# Designing a minibinder for ATP synthase subunit delta

The target is ATP synthase subunit delta from unclassified Acidobacteriota, possibly a single domain of it.

Target sequence: MTSHTAATRYARALFDVALKESDVRQAGRDLAAFAALVAGNDGLWRVLTNPAVPAPRKQKVIEALLAQAGTIPPVLAKLLVLLASRDRLVLLPELAKAYETRVMQHENVVRAEVVTAVPLPADRVGALTAGLSRATGRQVQLEARIDPSIIGGAVTRVGSTVYDGSIATQLKKIKEQLATTD

Starting binder: SEEERRRERREELSYDIEQTETYIALLAPYIQQLINSPEGGDKKTKKKIKKLKKDLKAAKKKLKKLVKEYNNV

Here is the predicted structure of the unmutated complex.
Amino acid sequence: MTSHTAATRYARALFDVALKESDVRQAGRDLAAFAALVAGNDGLWRVLTNPAVPAPRKQKVIEALLAQAGTIPPVLAKLLVLLASRDRLVLLPELAKAYETRVMQHENVVRAEVVTAVPLPADRVGALTAGLSRATGRQVQLEARIDPSIIGGAVTRVGSTVYDGSIATQLKKIKEQLATTD
Amino acid sequence: SEEERRRERREELSYDIEQTETYIALLAPYIQQLINSPEGGDKKTKKKIKKLKKDLKAAKKKLKKLVKEYNNV
């Protein structure tokens, strides 16, 4: 709602311009990949976030990385250079997440995660996805993860709400909670 | 309190200013890219460029208003 983070402001601006190019999803994928590359490299991350390193030097590093990355949307390349010039590269991971959230909101998609001790069969993943879609009225992007430490059943997270127990019980609980919000 | 409302308003304007400045900084180069592209002479592309230039002008006007309001809080 009233997000006041700098990352949210940059994500909104990027999204608004990317929408004019009609490929907001590709910009998001490229942003996430670039952020992961930089944040996952301790040497790069340390240099790019160190306040003692002058902004023009950070700009040159970003430009060199962009030259190696192949095809990057020009609007994203411009934003990355802008962040370097403003000493805001520390925001990259948060920016990538804020932008992805914006894209999903635009596309009326909700993200859900299901965690089980053992792999779920594909038909159970499909049933859960379909049940969540019916319960939320939205397109659900379900990610499955395995955590052997889970004691029985499954844990499903939809937004900030967590459900546990069997898949059938979770769908029943979700349907009940949606009925009470009216 | 009046002082808390003024601080909240100034902060809100600061967010809008930074977002608008960033939007302008990204949109202007995109417009120039379209002008310089091989498709820059096409009727569809010229129409899109004209619309985007209007959007850019509106954003610059919005920024000017936001800065004035920020200075008056």

Every structure and binding outcome here is a prediction drawn from a modeled interface, not a measurement.

## Helix 1 from Leu26 to Gln33

What does Q33L do in the binder's first helix?

Prediction: The design greatly underperforms the start in silico. Both glutamine and leucine rest against target Pro74, so the contacts do not explain the drop. The start remains the running best.

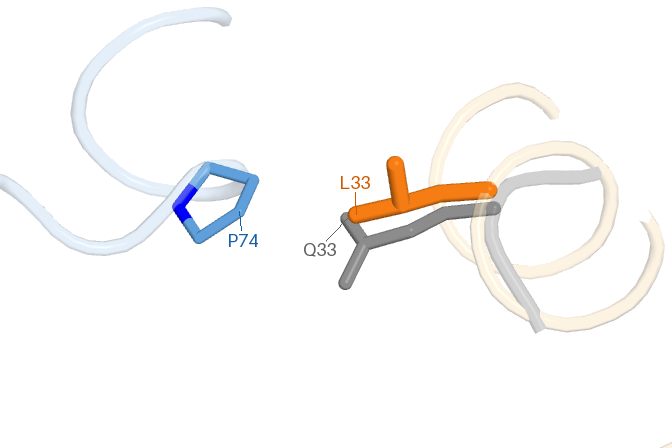
Q33L beside target Pro74, with the old side chain gray, the new one orange and target residues blue. In every panel, a dashed line is a polar contact in that particular model; the text counts only contacts that most of the models share.

How does L26Q fare, further back along this helix?

Prediction: The calculation strongly disfavors it, and Leu26 stays. Leucine nestles among target Val17, Val75, Lys78 and Leu79, whereas the glutamine design has no reliable pose. A polar amide probably suits this largely hydrophobic pocket poorly.

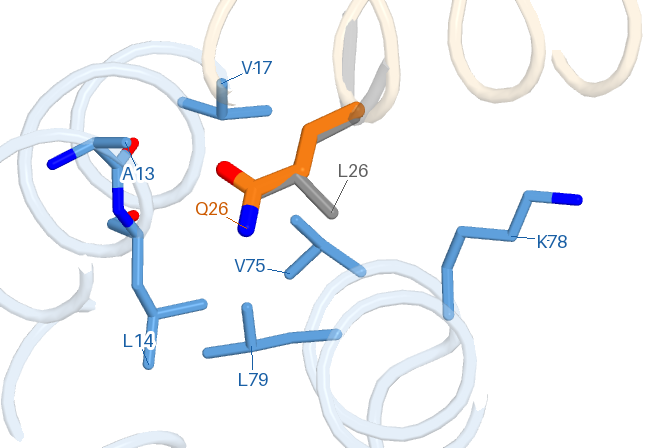
L26Q laid onto the earlier design's pose, near target Val17, Val75, Lys78 and Leu79.

What happens with L27H/Y30T?

Prediction: The pair is predicted to weaken binding sharply and is dropped. Binder Leu27 lies against target Lys20, and Tyr30 against target Lys20 and Glu21. The variant cannot be placed with confidence. Lost nonpolar cover may be responsible, but neither swap is tested alone.

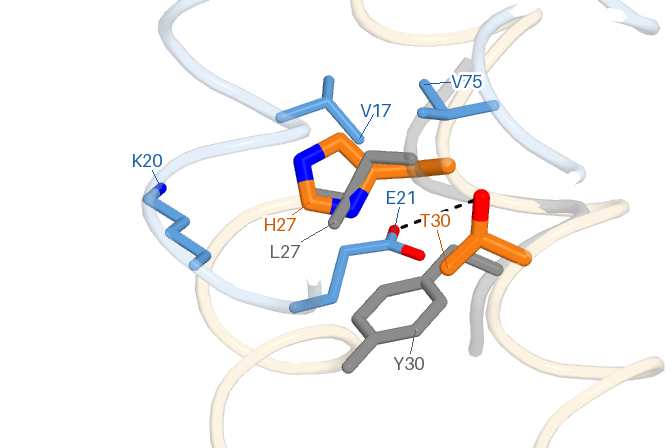
L27H/Y30T with target Val17, Lys20, Glu21 and Val75.

## Helix 2

What follows from L52N/N72A in the binder's second helix?

Prediction: This design outperforms the start in silico and becomes the running best. Asn52 keeps leucine's contact with target Lys20 and adds a hydrogen bond, while position 72 has no consistent target contact before or after. Meanwhile, binder Lys48 loses its hydrogen bond to the Lys20 backbone, and binder Lys51 comes near Lys20's like charge. The new bond plausibly helps, though the credit belongs to the pair.

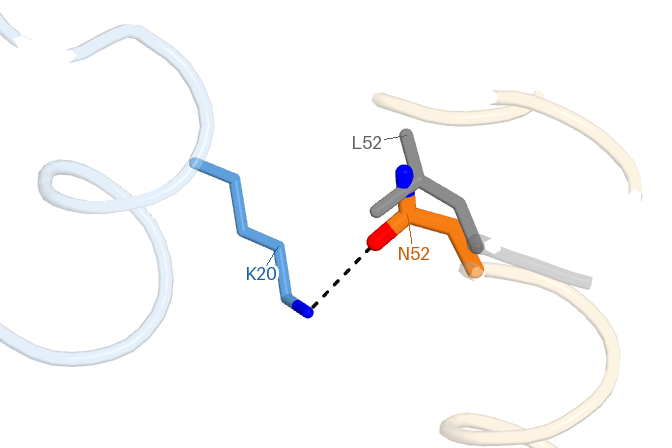
L52N beside target Lys20.

## The pocket around target Val17

What does L26F do?

Prediction: Modeled binding weakens greatly, so the swap is discarded. In the running best, Leu26 touches target Leu14 as well as Val17, Val75, Lys78 and Leu79. Phenylalanine is also hydrophobic, yet gives no dependable pose. Taken with L26Q, this suggests that the pocket selects for shape as well as nonpolar character.

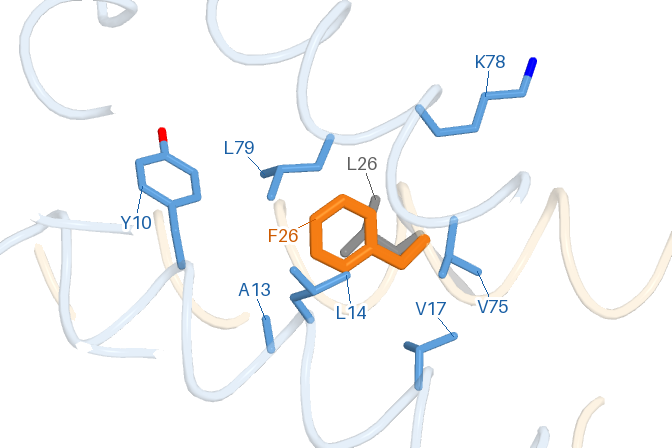
L26F among target Leu14, Val17, Val75, Lys78 and Leu79.

## Helix 1 along the target's first helix

How does Q19W/Y30E compare?

Prediction: It underperforms the running best in silico and is set aside. Trp19 retains contact with target Arg9 and Arg12 and reaches Ala13, but gives up glutamine's hydrogen bond to Arg9.

Tyr30 lies against target Lys20 and Glu21 and hydrogen-bonds to the Lys20 backbone. Glu30 instead touches target Val17, Glu21 and Val75, bonding to the Val75 backbone. Binder Asn52 also stops resting against Lys20. Either swap could carry the cost.

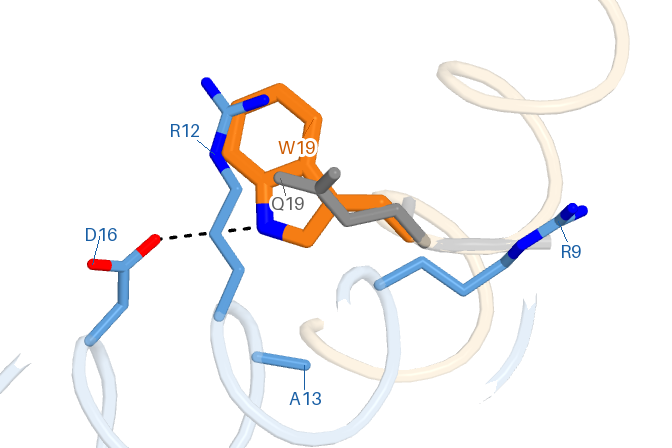
Q19W near target Arg9, Arg12, Ala13 and Asp16.

What comes of Y15Q/Y23N?

Prediction: The pair is heavily disfavored by the calculation, and both tyrosines stay. Tyr15 spans target Met1, Thr5 and Arg9, while Gln15 reaches only Arg9. Tyr23 covers target Asp16 and Val17, while Asn23 meets Ala13 instead.

Around target Arg9, binder Glu18 takes over the salt bridge from binder Asp16, and Gln19 shifts its hydrogen bond to the backbone. Removing both rings probably sacrifices useful contact surface, though their shares cannot be separated.

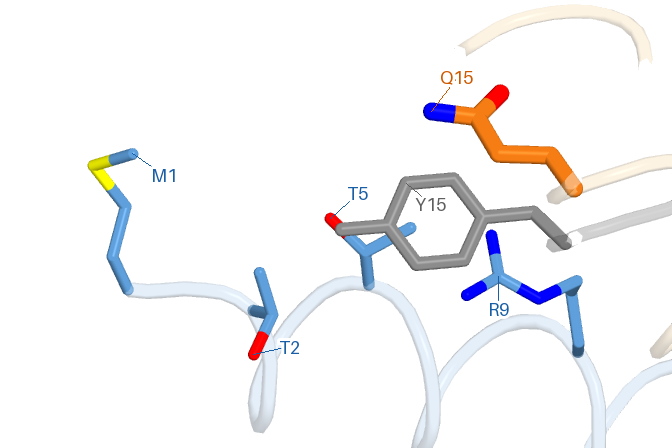
Y15Q near target Met1, Thr2, Thr5 and Arg9.

What is the effect of T22A, midway along helix 1?

Prediction: Computed binding is essentially unchanged, and the running best keeps threonine. Thr22 touches target Tyr10, Ala13 and Leu82 and hydrogen-bonds to Arg86, whereas alanine retains only Tyr10. Neighbors may compensate: binder Glu21 forms a salt bridge with Arg86, and binder Ala25 meets Leu82.

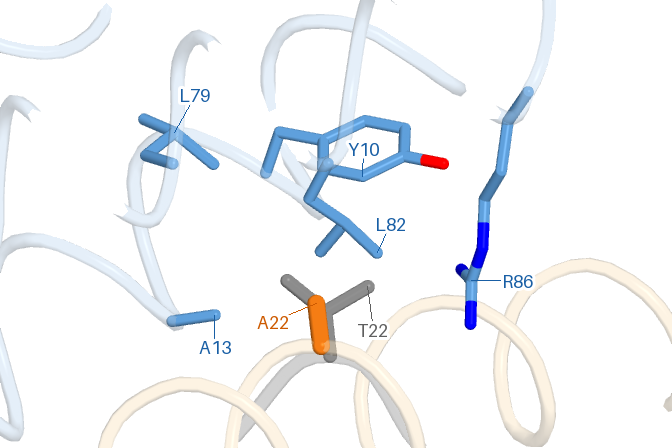
T22A with target Tyr10, Ala13, Leu79, Leu82 and Arg86.

How does Q19E fare?

Prediction: The swap is predicted to strengthen binding and joins the running best. Glutamine touches target Arg9 and Arg12, hydrogen-bonding to Arg9. The similarly sized glutamate still touches both and now forms salt bridges with them. That attraction apparently outweighs the like charge of nearby target Asp16, and it is something the earlier tryptophan could not offer. Binder Lys48 also regains its hydrogen bond to the target Lys20 backbone.

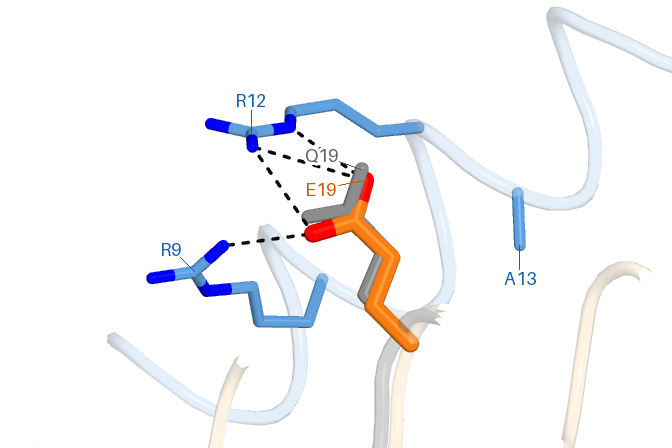
Q19E beside target Arg9, Arg12 and Ala13.

## Around target Arg86

What does E21Q do in the binder's first helix?

Prediction: The design performs about as well as the running best in silico and is not carried forward. Glutamate and glutamine each only graze target Arg86, which may be why the charge matters little. Binder Thr22 picks up contact with target Leu82, without evident benefit.

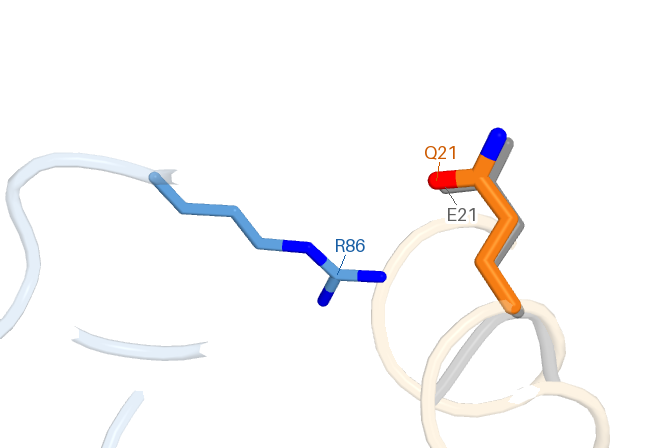
E21Q near target Arg86.

What about T22D, at the next position?

Prediction: The calculation disfavors it by a wide margin, so Thr22 stays. Aspartate forms salt bridges with target Arg9 and Arg86 and still touches Tyr10, but loses threonine's contact with Ala13, which binder Leu26 now meets.

Binder Glu18 leaves target Tyr10 for Arg9, and binder Asp16 loses its salt bridge to Arg9. Since alanine is tolerated here, the likely trouble is a partly buried charge that disturbs neighboring pairings. New salt bridges need not improve a design.

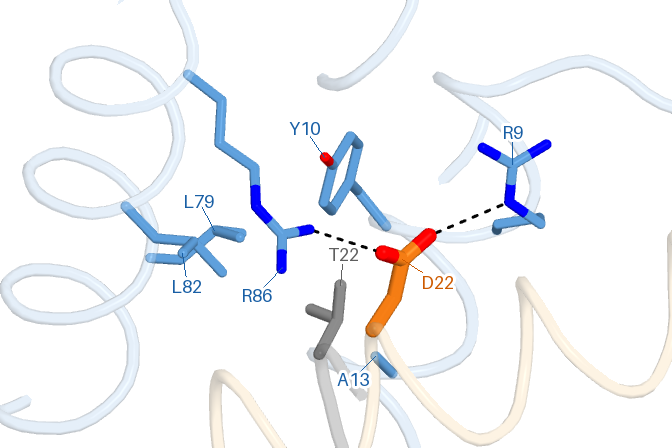
T22D among target Arg9, Tyr10, Ala13, Leu79, Leu82 and Arg86.

## The face of the target's first helix

What follows from Y23R in helix 1?

Prediction: Binding is expected to weaken, and the swap is not kept. Tyrosine stretches across target Asp16, Val17 and Lys20. Arginine gains a salt bridge to Asp16 but loses Val17 and Lys20. Broad contact seems more valuable here than a charge pair, consistent with the earlier design containing Asn23.

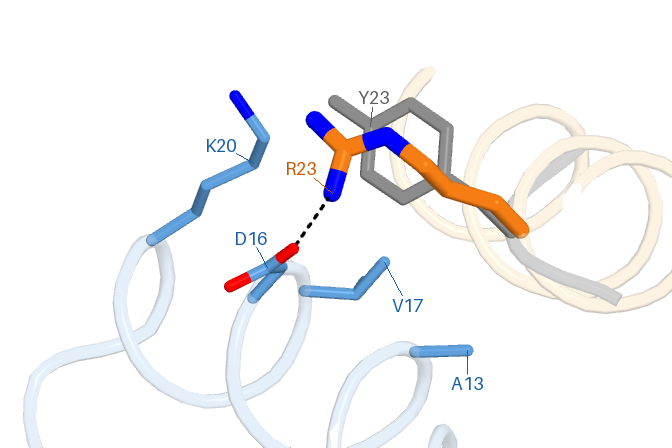
Y23R near target Ala13, Asp16, Val17 and Lys20.

How does Y15L compare, earlier in the same helix?

Prediction: It is favored by the calculation and becomes the running best. Tyr15 rests against target Thr5 and Arg9, while Leu15 settles against His4, Ala6 and Arg9. Further along, binder Leu26 regains contact with target Leu14. A compact hydrophobic side chain may fit the beginning of the target's helix better than a ring or a polar amide.

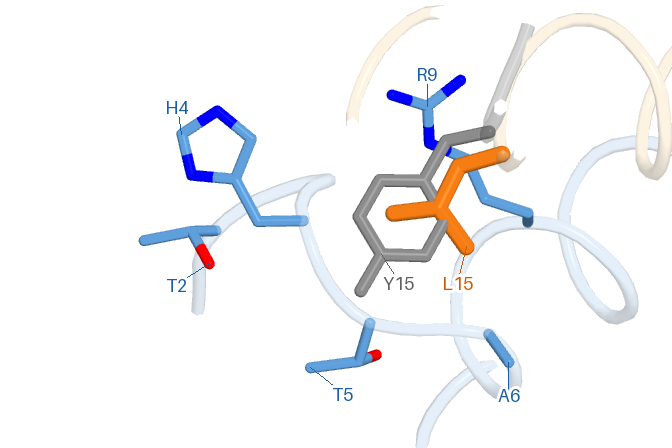
Y15L near target Thr2, His4, Thr5, Ala6 and Arg9.

## Target Val17, Lys20 and Arg9

What happens with L26R/N52G, a swap in each helix?

Prediction: The design falls far behind the running best in silico and is dropped. It has no trustworthy pose, so its contacts are uncertain. Arginine would bring charge into Leu26's hydrophobic pocket beside target Lys78, and glycine cannot supply Asn52's side-chain hydrogen bond to target Lys20. The other swaps at position 26 make arginine a suspect, but its effect is not isolated.

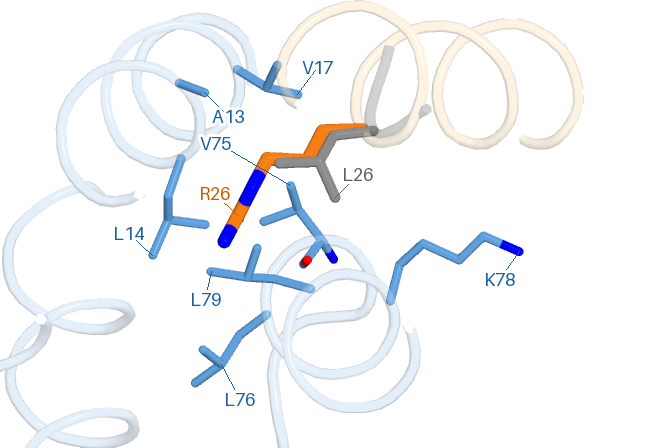
L26R laid onto the earlier design's pose, near target Leu14, Val17, Val75, Lys78 and Leu79.

What does L15V/Y30A do in helix 1?

Prediction: These swaps are predicted to weaken binding considerably, and neither is kept. Val15 holds on to target Arg9 but loses His4 and Ala6. Ala30 only brushes target Val17 and Glu21, lacking tyrosine's contact and backbone hydrogen bond with Lys20. Binder Ala25 also loses target Leu82, and Asn52 loses its hydrogen bond to Lys20. Both replacements may be too short, though the loss cannot be assigned to either.

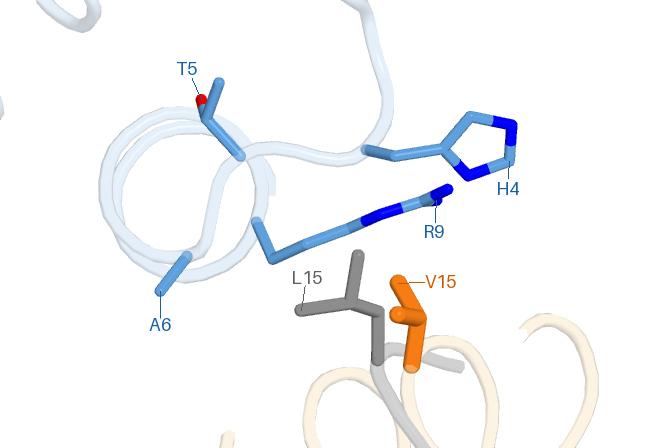
L15V near target His4, Thr5, Ala6 and Arg9.

## The complete interface

The best design overall carries Y15L/Q19E/L52N/N72A. It greatly outperforms the start in silico, and its interface is modeled with confidence.

Final binder: SEEERRRERREELSLDIEETETYIALLAPYIQQLINSPEGGDKKTKKKIKKNKKDLKAAKKKLKKLVKEYNAV

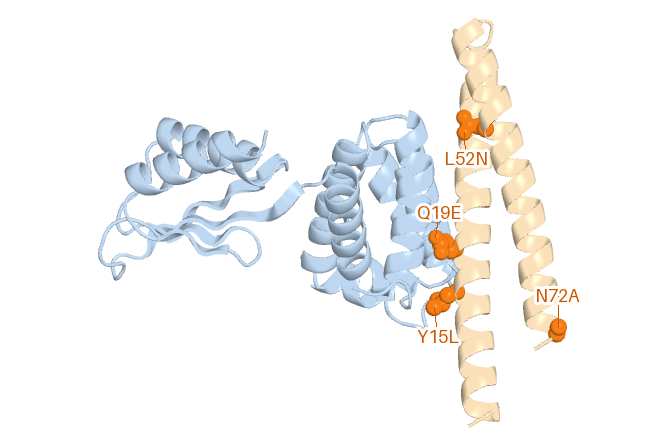
The final complex, with the target pale blue, the binder pale orange and side chains that differ from the start as orange spheres.

## What this target wants from a binder

The predictions favor leucine at binder position 26, in the pocket formed by target Leu14, Val17, Val75, Lys78 and Leu79. They also favor leucine at 15, against target His4, Ala6 and Arg9, and glutamate at 19, between target Arg9 and Arg12. Binder Asp16 and Glu18 add salt bridges to target Arg9 and Arg88, respectively.

Around target Lys20, the favored design combines contact from binder Tyr23, Leu27 and Tyr30 with polar bonds from Lys48, Asn52 and Asp55. The evidence for positions 27, 30 and 52 comes only from paired swaps, and 48 and 55 are untested.

Binder position 22 appears to suit a small, uncharged residue, while 21 accepts glutamate or glutamine. The calculations argue against polar or aromatic replacements at 26, aspartate at 22, arginine at 23 and leucine at 33. On this target, they favor added charge where it preserves the existing fit, and disfavor it where it displaces nonpolar contact.